# Mutating a minibinder against a NIPSNAP protein

Our target was a NIPSNAP protein from Micromonosporaceae.

Target sequence: MIAEFRTYRCAAADLDRLAARLHAAAVPVLTDLGAEVLGPWNRIRPEGGELRYVVHWRDAAHQEQGWLEFARDRRWIEARRSPIAITIDRDVWSV

Starting binder sequence: MKVEDLTFEDVEFLFEVFDKLDNDEELSEEEAKKFIELARVLGGALQDALQIYDNIKAMGKKYEDLSDEDKESLLQTFKYLAKLNKQ

Here is the predicted structure of the unmutated complex.
């Protein structure tokens, strides 16, 4: 099993829209690809909006293929038409 | 793990993970596994747990600074919120 912890940072004003996009588009796509999504958890910090979640994959091959298919999924492509400036940090563990 | 199985040690551990994430510290494999289990149990209540952690930290306190009564109250609060979010 692979645990992928992801941290998104954005402007505070964008956090609600980012969280809504994750819930409405990203989580359903990832779930259909066979991943488990835990979270998200979000808060407003002095430096801006912060959103964290975990994607749980069967193995590294599933993770690699999953993100390739995610990037091409129509639902995600449509959601990204309204861009949000984000920075992404990720940490990956074998679990 | 079920909501009823949550312990004082689980709450302490959750706060330790929040601290590590805030300080860009790495989790061990065992810590990541345990956090995943707690996240499943808490569900949406994990958001509430993070807010409570932030409030305690803002007062300059750590979990270990809490009285036994406060630790008990906190555990029961997390159990309640976890059950509420699963209905």
């Amino acid at each position: 099993m692979i645990a992928e912890f992801r941290t998104y940072r954005c402007a505070a004003a964008d956090l609600d829209r980012l969280a809504a996009r994750l819930h409405a588009a990203a989580v359903p796509v990832l779930t259909d690809l066979g991943a488990e999504v835990l979270g998200p958890w979000n808060r407003i910090r002095p430096e801006g909006g912060e959103l964290r979640y975990v994607v749980h994959w069967r193995d590294a091959a599933h993770q690699e293929q999953g993100w390739l298919e995610f990037a091409r999924d129509r639902r995600w492509i449509e959601a990204r038409r309204s861009p949000i400036a984000i920075t992404i940090d990720r940490d990956v563990w074998s679990v | 793990m079920k909501v009823e199985d949550l312990t004082f040690e689980d709450v302490e551990f959750l706060f330790e993970v929040f601290d590590k994430l805030d300080n860009d510290e790495e989790l061990s494999e065992e810590e990541a596994k345990k956090f995943i289990e707690l996240a499943r149990v808490l569900g949406g209540a994990l958001q509430d747990a993070l807010q409570i952690y932030d409030n305690i930290k803002a007062m300059g306190k750590k979990y270990e600074d809490l009285s036994d009564e406060d630790k008990e109250s906190l555990l029961q609060t997390f159990k309640y919120l976890a059950k509420l979010n699963k209905q």

Every structure and binding effect here was predicted by computation, and none is an experimental finding.

## Variant 1

We began with two mutations in the binder's second helix, glutamate 29 to leucine and phenylalanine 35 to tyrosine. Glu29 lay against the target's Ser94 and Val95, and Phe35 against its Phe5 and Trp41.

The predicted call was reduced binding, so the starting design remained our baseline. No reliable bound structure emerged. A hydroxyl may have been unwelcome among those aromatic rings, but either mutation could have been responsible.

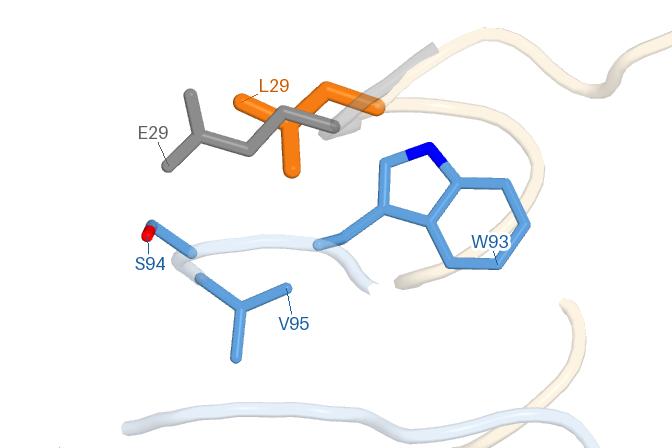
Glutamate 29 to leucine beside Trp93, Ser94 and Val95, with the old side chain gray, the new one orange and target residues blue. Each close-up shows one of several predicted models, with close polar atoms joined by dashes; a bond that most other predictions lack is treated as absent in the text.

## Variant 2

In the first helix came leucine 21 to lysine and aspartate 22 to tryptophan. Leu21 touched the target's Arg52 and made a backbone hydrogen bond to it, while Asp22 formed salt bridges with target Arg43, Arg45 and Arg52.

Against the baseline, predicted binding was far weaker, and the binder could not be placed with confidence. Removing a negative charge and adding a positive one beside those arginines probably both hurt, though neither was tested alone.

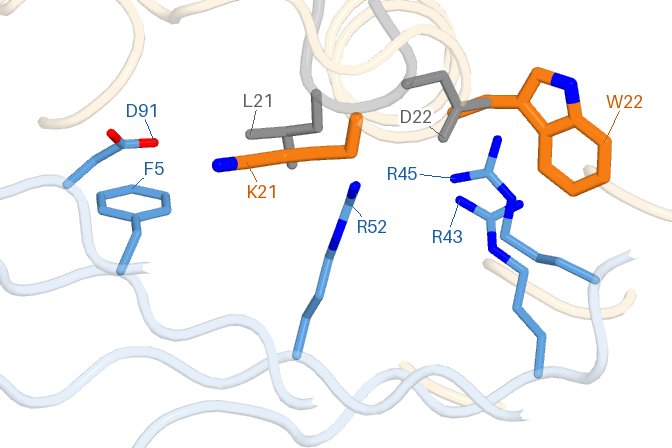
Leucine 21 to lysine and aspartate 22 to tryptophan, near target Arg43, Arg45 and Arg52.

## Variant 3

Next was alanine 39 to glutamate, where the binder's second helix rested on the target's Leu38.

Basically, this pushed predicted binding downward, leaving the bound arrangement uncertain. A longer, charged side chain likely fitted poorly against that hydrophobic surface.

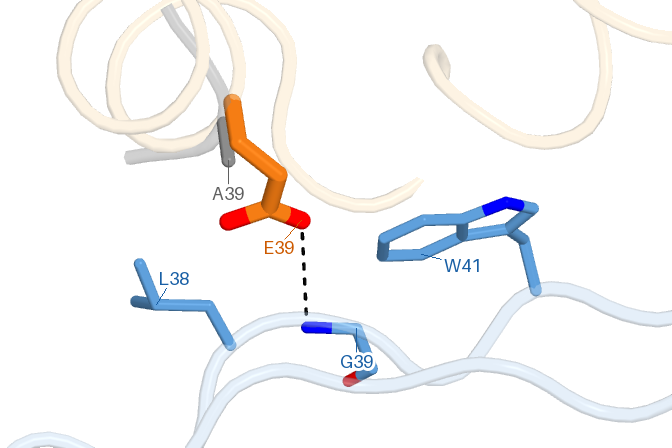
Alanine 39 to glutamate, with target Leu38, Gly39 and Trp41.

## Variant 4

This variant paired leucine 27 to phenylalanine with phenylalanine 35 to leucine. From a binder loop, Leu27 contacted target Phe5 and Trp93, with a backbone hydrogen bond to the latter. Phe35 contacted target Phe5 and Trp41.

The computed result was weaker binding. Phe27 preserved the loop's contacts, but Leu35 made no lasting contact, and binder Asp22 lost its bridge to target Arg52. Losing the ring at 35 was a plausible cause, although the pairing left that open.

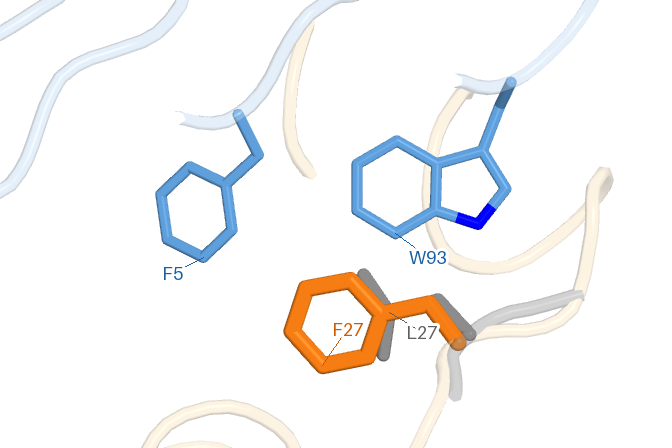
Leucine 27 to phenylalanine, with target Phe5 and Trp93.

## Variant 5

In the binder's third helix, Leu46 sat against the target's Trp41. The mutation was leucine 46 to alanine.

Compared with the baseline, this binder showed a large loss of predicted affinity and had no dependable bound structure. A methyl group was presumably too short to cover the tryptophan.

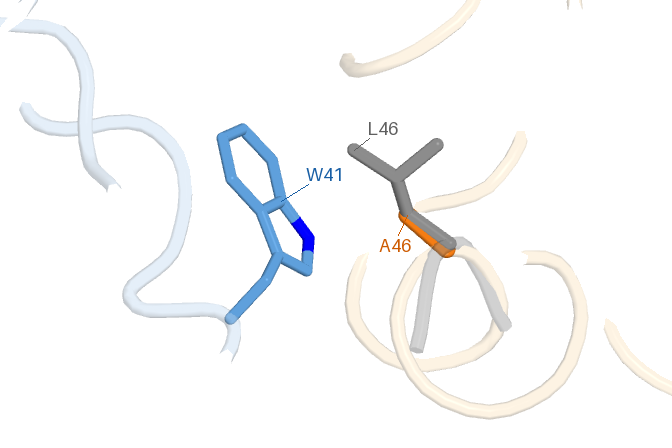
Leucine 46 to alanine, with target Trp41.

## Variant 6

The same contact with target Trp41 was changed again, by leucine 46 to glutamate.

The predicted outcome was a steep decline, again without a trustworthy complex. Glutamate had more reach than alanine, so the position seemed to need hydrophobic character as well as size.

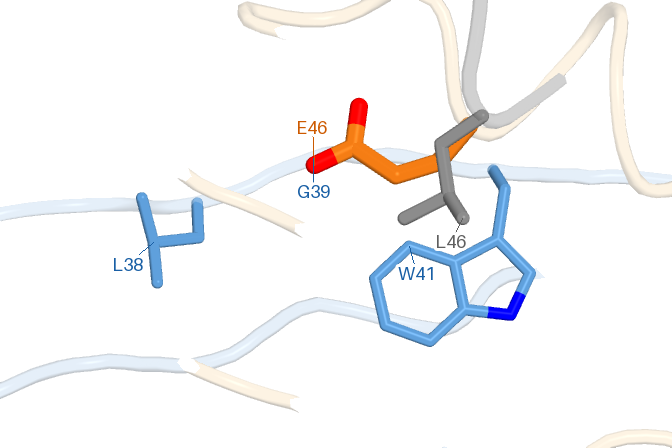
Leucine 46 to glutamate, with target Leu38, Gly39 and Trp41.

## Variant 7

One turn along came leucine 50 to tyrosine. Leu50 touched the target's Trp41 and Arg43.

This was predicted to enhance binding, and it became the baseline. Tyr50 kept those partners and also reached target Asn42. Elsewhere, binder Leu21 gained contact with Trp41, while binder Arg40 lost a hydrogen bond to target His56. The broad ring probably covered this stretch of strand more fully.

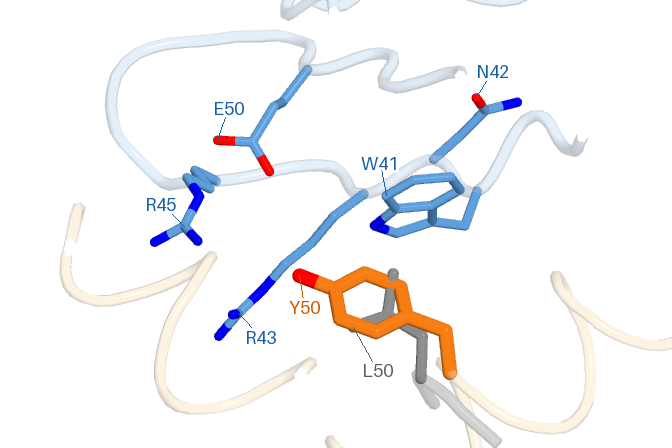
Leucine 50 to tyrosine, with target Trp41, Asn42 and Arg43.

## Variant 8

Back in the first helix was phenylalanine 18 to tyrosine. In the new baseline, Phe18 also leaned on target Trp41.

Predicted binding came out weaker than the baseline's. Tyr18 still touched Trp41, and binder Ile36 lost contact with target Val54. Burying the hydroxyl may have been costly, but the contacts gave no clear explanation.

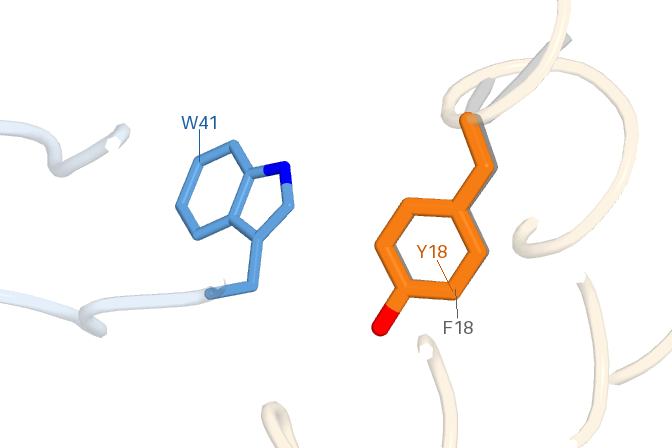
Phenylalanine 18 to tyrosine, with target Trp41.

## Variant 9

Now to the fourth helix and phenylalanine 78 to leucine. Phe78 had no persistent contact with the target.

In short, the mutation moved predicted binding upward, and it was carried forward. Leu78 stayed clear of the target too, so the contacts did not explain the gain. The binder's own packing may have benefited.

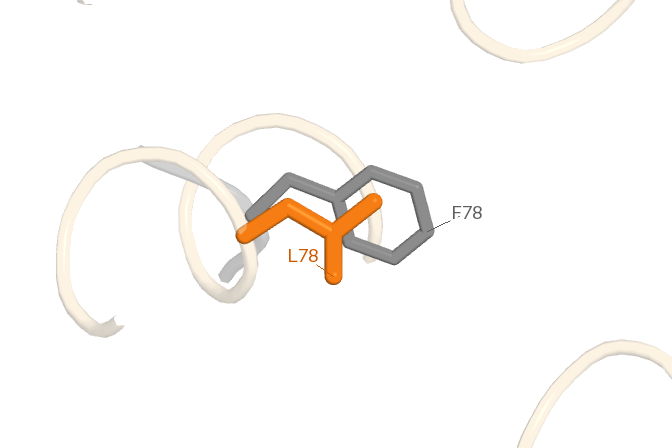
Phenylalanine 78 to leucine, with no target residue near enough to draw.

## Variant 10

Here isoleucine 36 to leucine came with leucine 74 to isoleucine. In the second helix, Ile36 by now touched target Ala3, Leu38, Val54, His56 and Val95. Leu74, in the fourth, had no stable target contact.

The pair gave tighter computed binding, and both joined the baseline. Leu36 met the same residues, and Ile74 remained off the interface. Leucine generally suits a helix better, which may have helped at 36, but neither mutation could be credited separately.

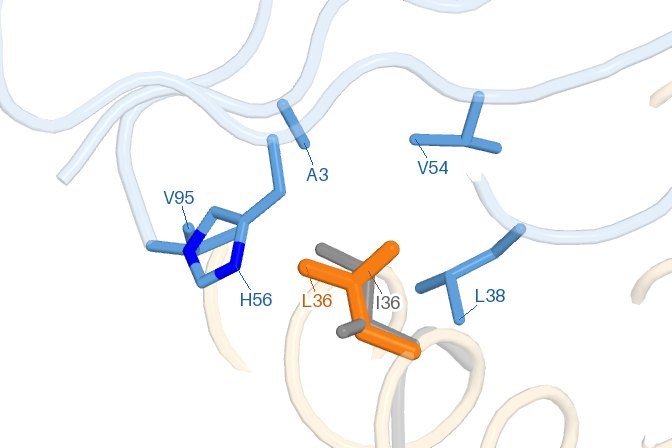
Isoleucine 36 to leucine, with target Ala3, Leu38, Val54, His56 and Val95.

## Variant 11

Then came aspartate 54 to isoleucine in the third helix. Asp54 lay against target Arg43 and formed a salt bridge with it.

Relative to the baseline, this binder gained predicted affinity, so the mutation was kept. Ile54 still touched Arg43, and binder Lys57 no longer sat near that like charge. Nonpolar contact with the arginine, plus less repulsion, may have outweighed the lost bridge.

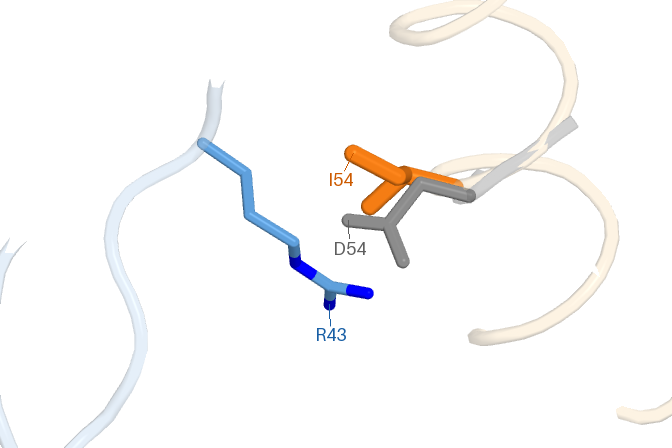
Aspartate 54 to isoleucine, with target Arg43.

## Variant 12

We returned to the binder's Tyr50, spanning target Trp41, Asn42 and Arg43, with tyrosine 50 to histidine.

The outcome was a sharp decline in predicted binding. His50 no longer reached Asn42, binder Gln47 slipped off Trp41, and binder Asp22 lost its bridges to target Arg45 and Arg52. The smaller, more polar ring apparently could not hold this region in place.

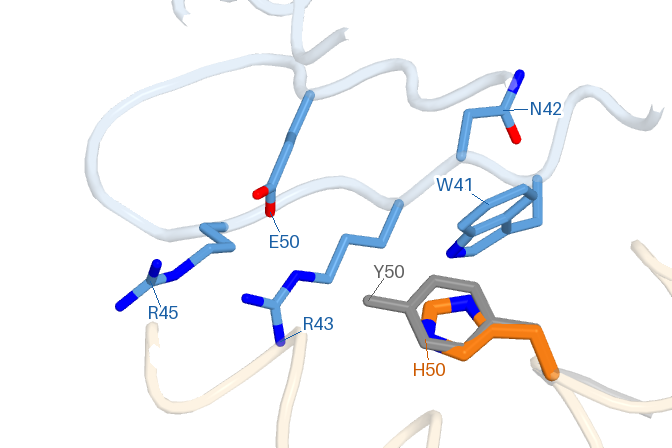
Tyrosine 50 to histidine, with target Trp41, Asn42 and Arg43.

## Variant 13

Next we looked at phenylalanine 35 to lysine, at the binder's contact with target Phe5 and Trp41.

The prediction was greatly reduced binding, with no credible bound arrangement. This time position 35 changed alone, and a flexible, charged chain seemed a poor substitute for a nonpolar ring.

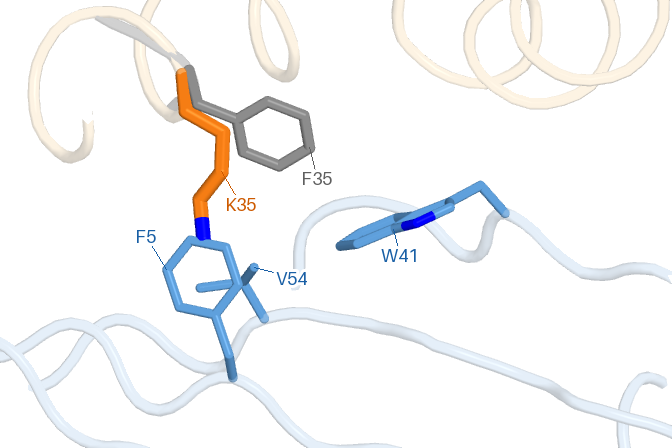
Phenylalanine 35 to lysine, overlaid on the baseline complex, with target Phe5, Trp41 and Val54.

## Variant 14

The binder's Ile54 rested on target Arg43, and the mutation was isoleucine 54 to valine.

Predicted binding was about equivalent to the baseline's, and isoleucine stayed. Val54 kept the contact, suggesting that isoleucine's extra carbon mattered little.

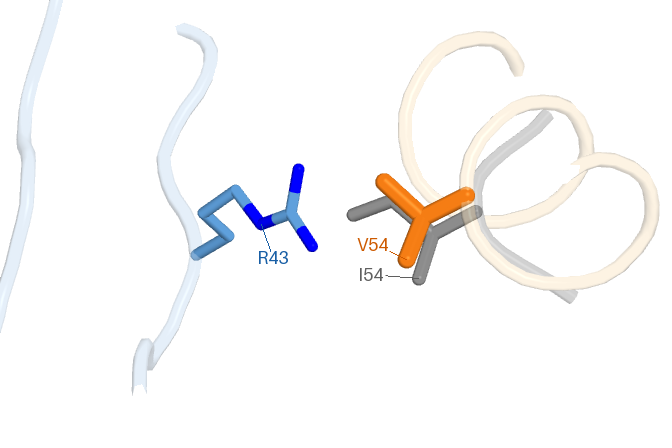
Isoleucine 54 to valine, with target Arg43.

## Variant 15

This was leucine 36 to phenylalanine, in the hollow formed by target Ala3, Leu38, Val54, His56 and Val95.

Put simply, it drove predicted binding far down. Phe36 kept those neighbors and added target Phe5, yet binder Leu27 lost Phe5 and binder Ala32 lost target Trp93. The ring was probably too bulky and displaced nearby packing.

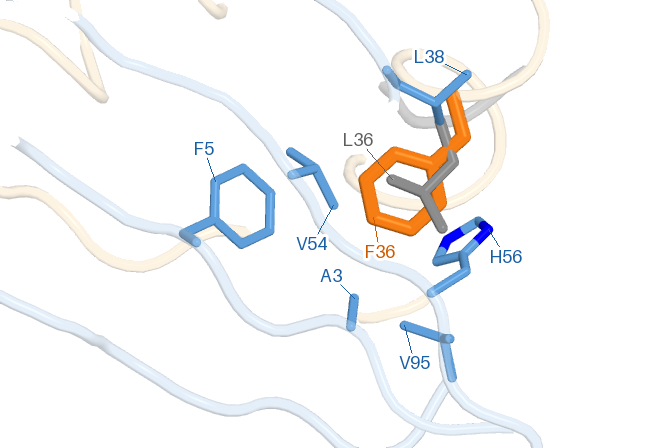
Leucine 36 to phenylalanine, with target Ala3, Phe5, Leu38, Val54, His56 and Val95.

## Variant 16

We came back to the binder's Leu46, against target Trp41, with leucine 46 to glutamine.

Computed binding was much weaker, and the placement was unresolved. Glutamine is neutral and similar in size to leucine, so, alongside alanine and glutamate, it pointed to a need for nonpolar bulk.

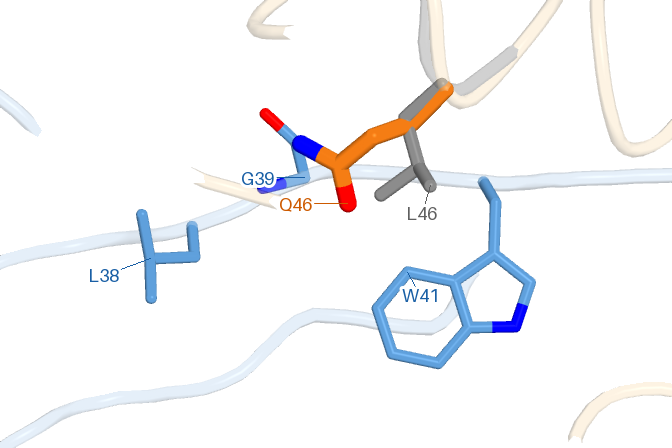
Leucine 46 to glutamine, overlaid on the baseline complex, with target Leu38, Gly39 and Trp41.

## Variant 17

Another binder residue touching target Trp41 changed, with phenylalanine 18 to isoleucine.

Beside the baseline, this binder showed a major loss of predicted affinity. Ile18 did not stay in contact with the target, and nearby salt bridges rearranged. Tyrosine had kept the contact and cost less, which suggested that a ring's reach mattered here.

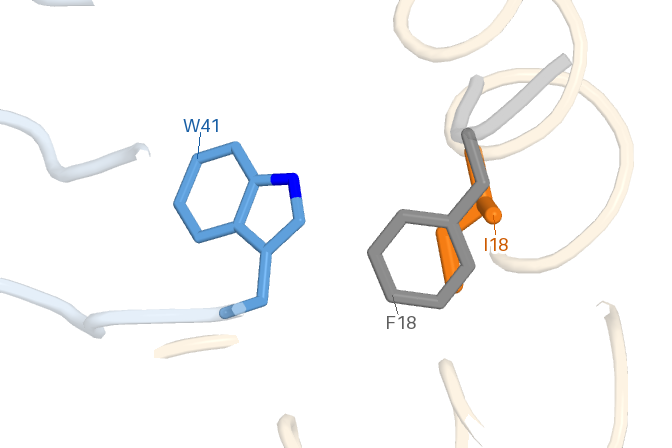
Phenylalanine 18 to isoleucine, with target Trp41.

## Variant 18

The binder's Ala39 by now only grazed target Leu38. The mutation was alanine 39 to arginine.

The predicted outcome was a severe decline, with no convincing complex. Since glutamate had also hurt, the site likely lacked room for a long side chain or disfavored either charge.

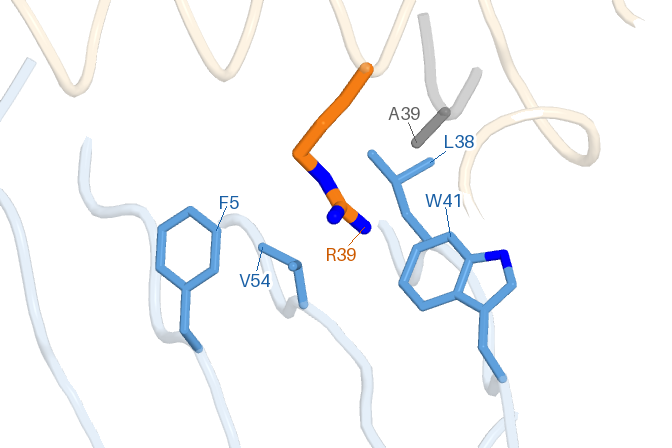
Alanine 39 to arginine, with target Phe5, Leu38, Trp41 and Val54.

## Variant 19

Its neighbor changed with arginine 40 to tyrosine. Binder Arg40 formed a salt bridge with target Glu36 and lay against target Leu38.

This was predicted to reduce binding greatly. Tyr40 touched both residues but could not supply the charge, so this salt bridge, unlike the one from binder position 54, appeared important.

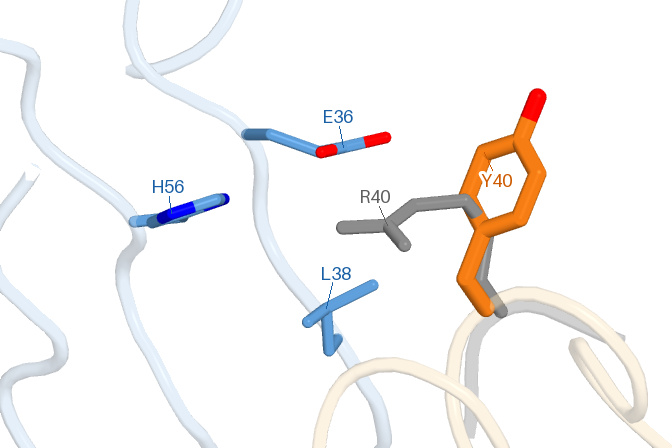
Arginine 40 to tyrosine, with target Glu36, Leu38 and His56.

## What the target wanted

The best design was variant 11, with far stronger predicted binding than the start and a confidently modelled interface. It carried Leu36, Tyr50, Ile54, Ile74 and Leu78.

Final binder sequence: MKVEDLTFEDVEFLFEVFDKLDNDEELSEEEAKKFLELARVLGGALQDAYQIYINIKAMGKKYEDLSDEDKESILQTLKYLAKLNKQ

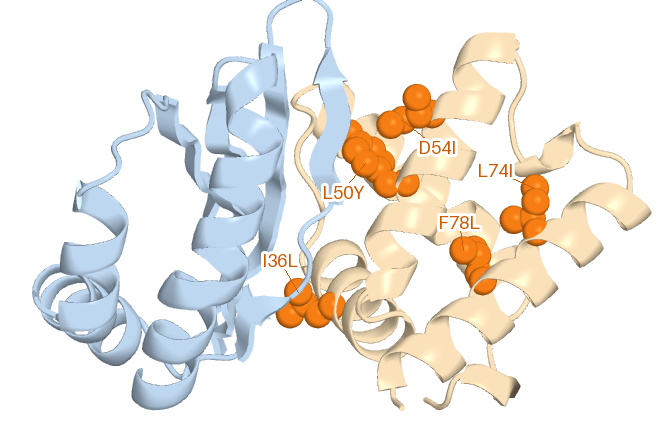
The final complex, with the target pale blue, the binder pale orange and side chains differing from the start as orange spheres.

Above all, the predictions favored hydrophobic cover for the target's Trp41 and Phe5. That meant phenylalanine at binder positions 18 and 35, leucine at 46, and tyrosine at 50, extending over target Asn42 and Arg43. Binder Leu21 and Leu27 added packing and backbone hydrogen bonds to target Arg52 and Trp93, respectively.

They also favored an aliphatic side chain at binder position 36, alanine at 39, and isoleucine or valine at 54. The charges worth keeping were binder Arg40, opposite target Glu36, and probably binder Asp22, facing the target's arginines.

The choices to avoid, by these predictions, were smaller or more polar replacements around target Trp41, a bulky ring at binder position 36, and long charged side chains at 39.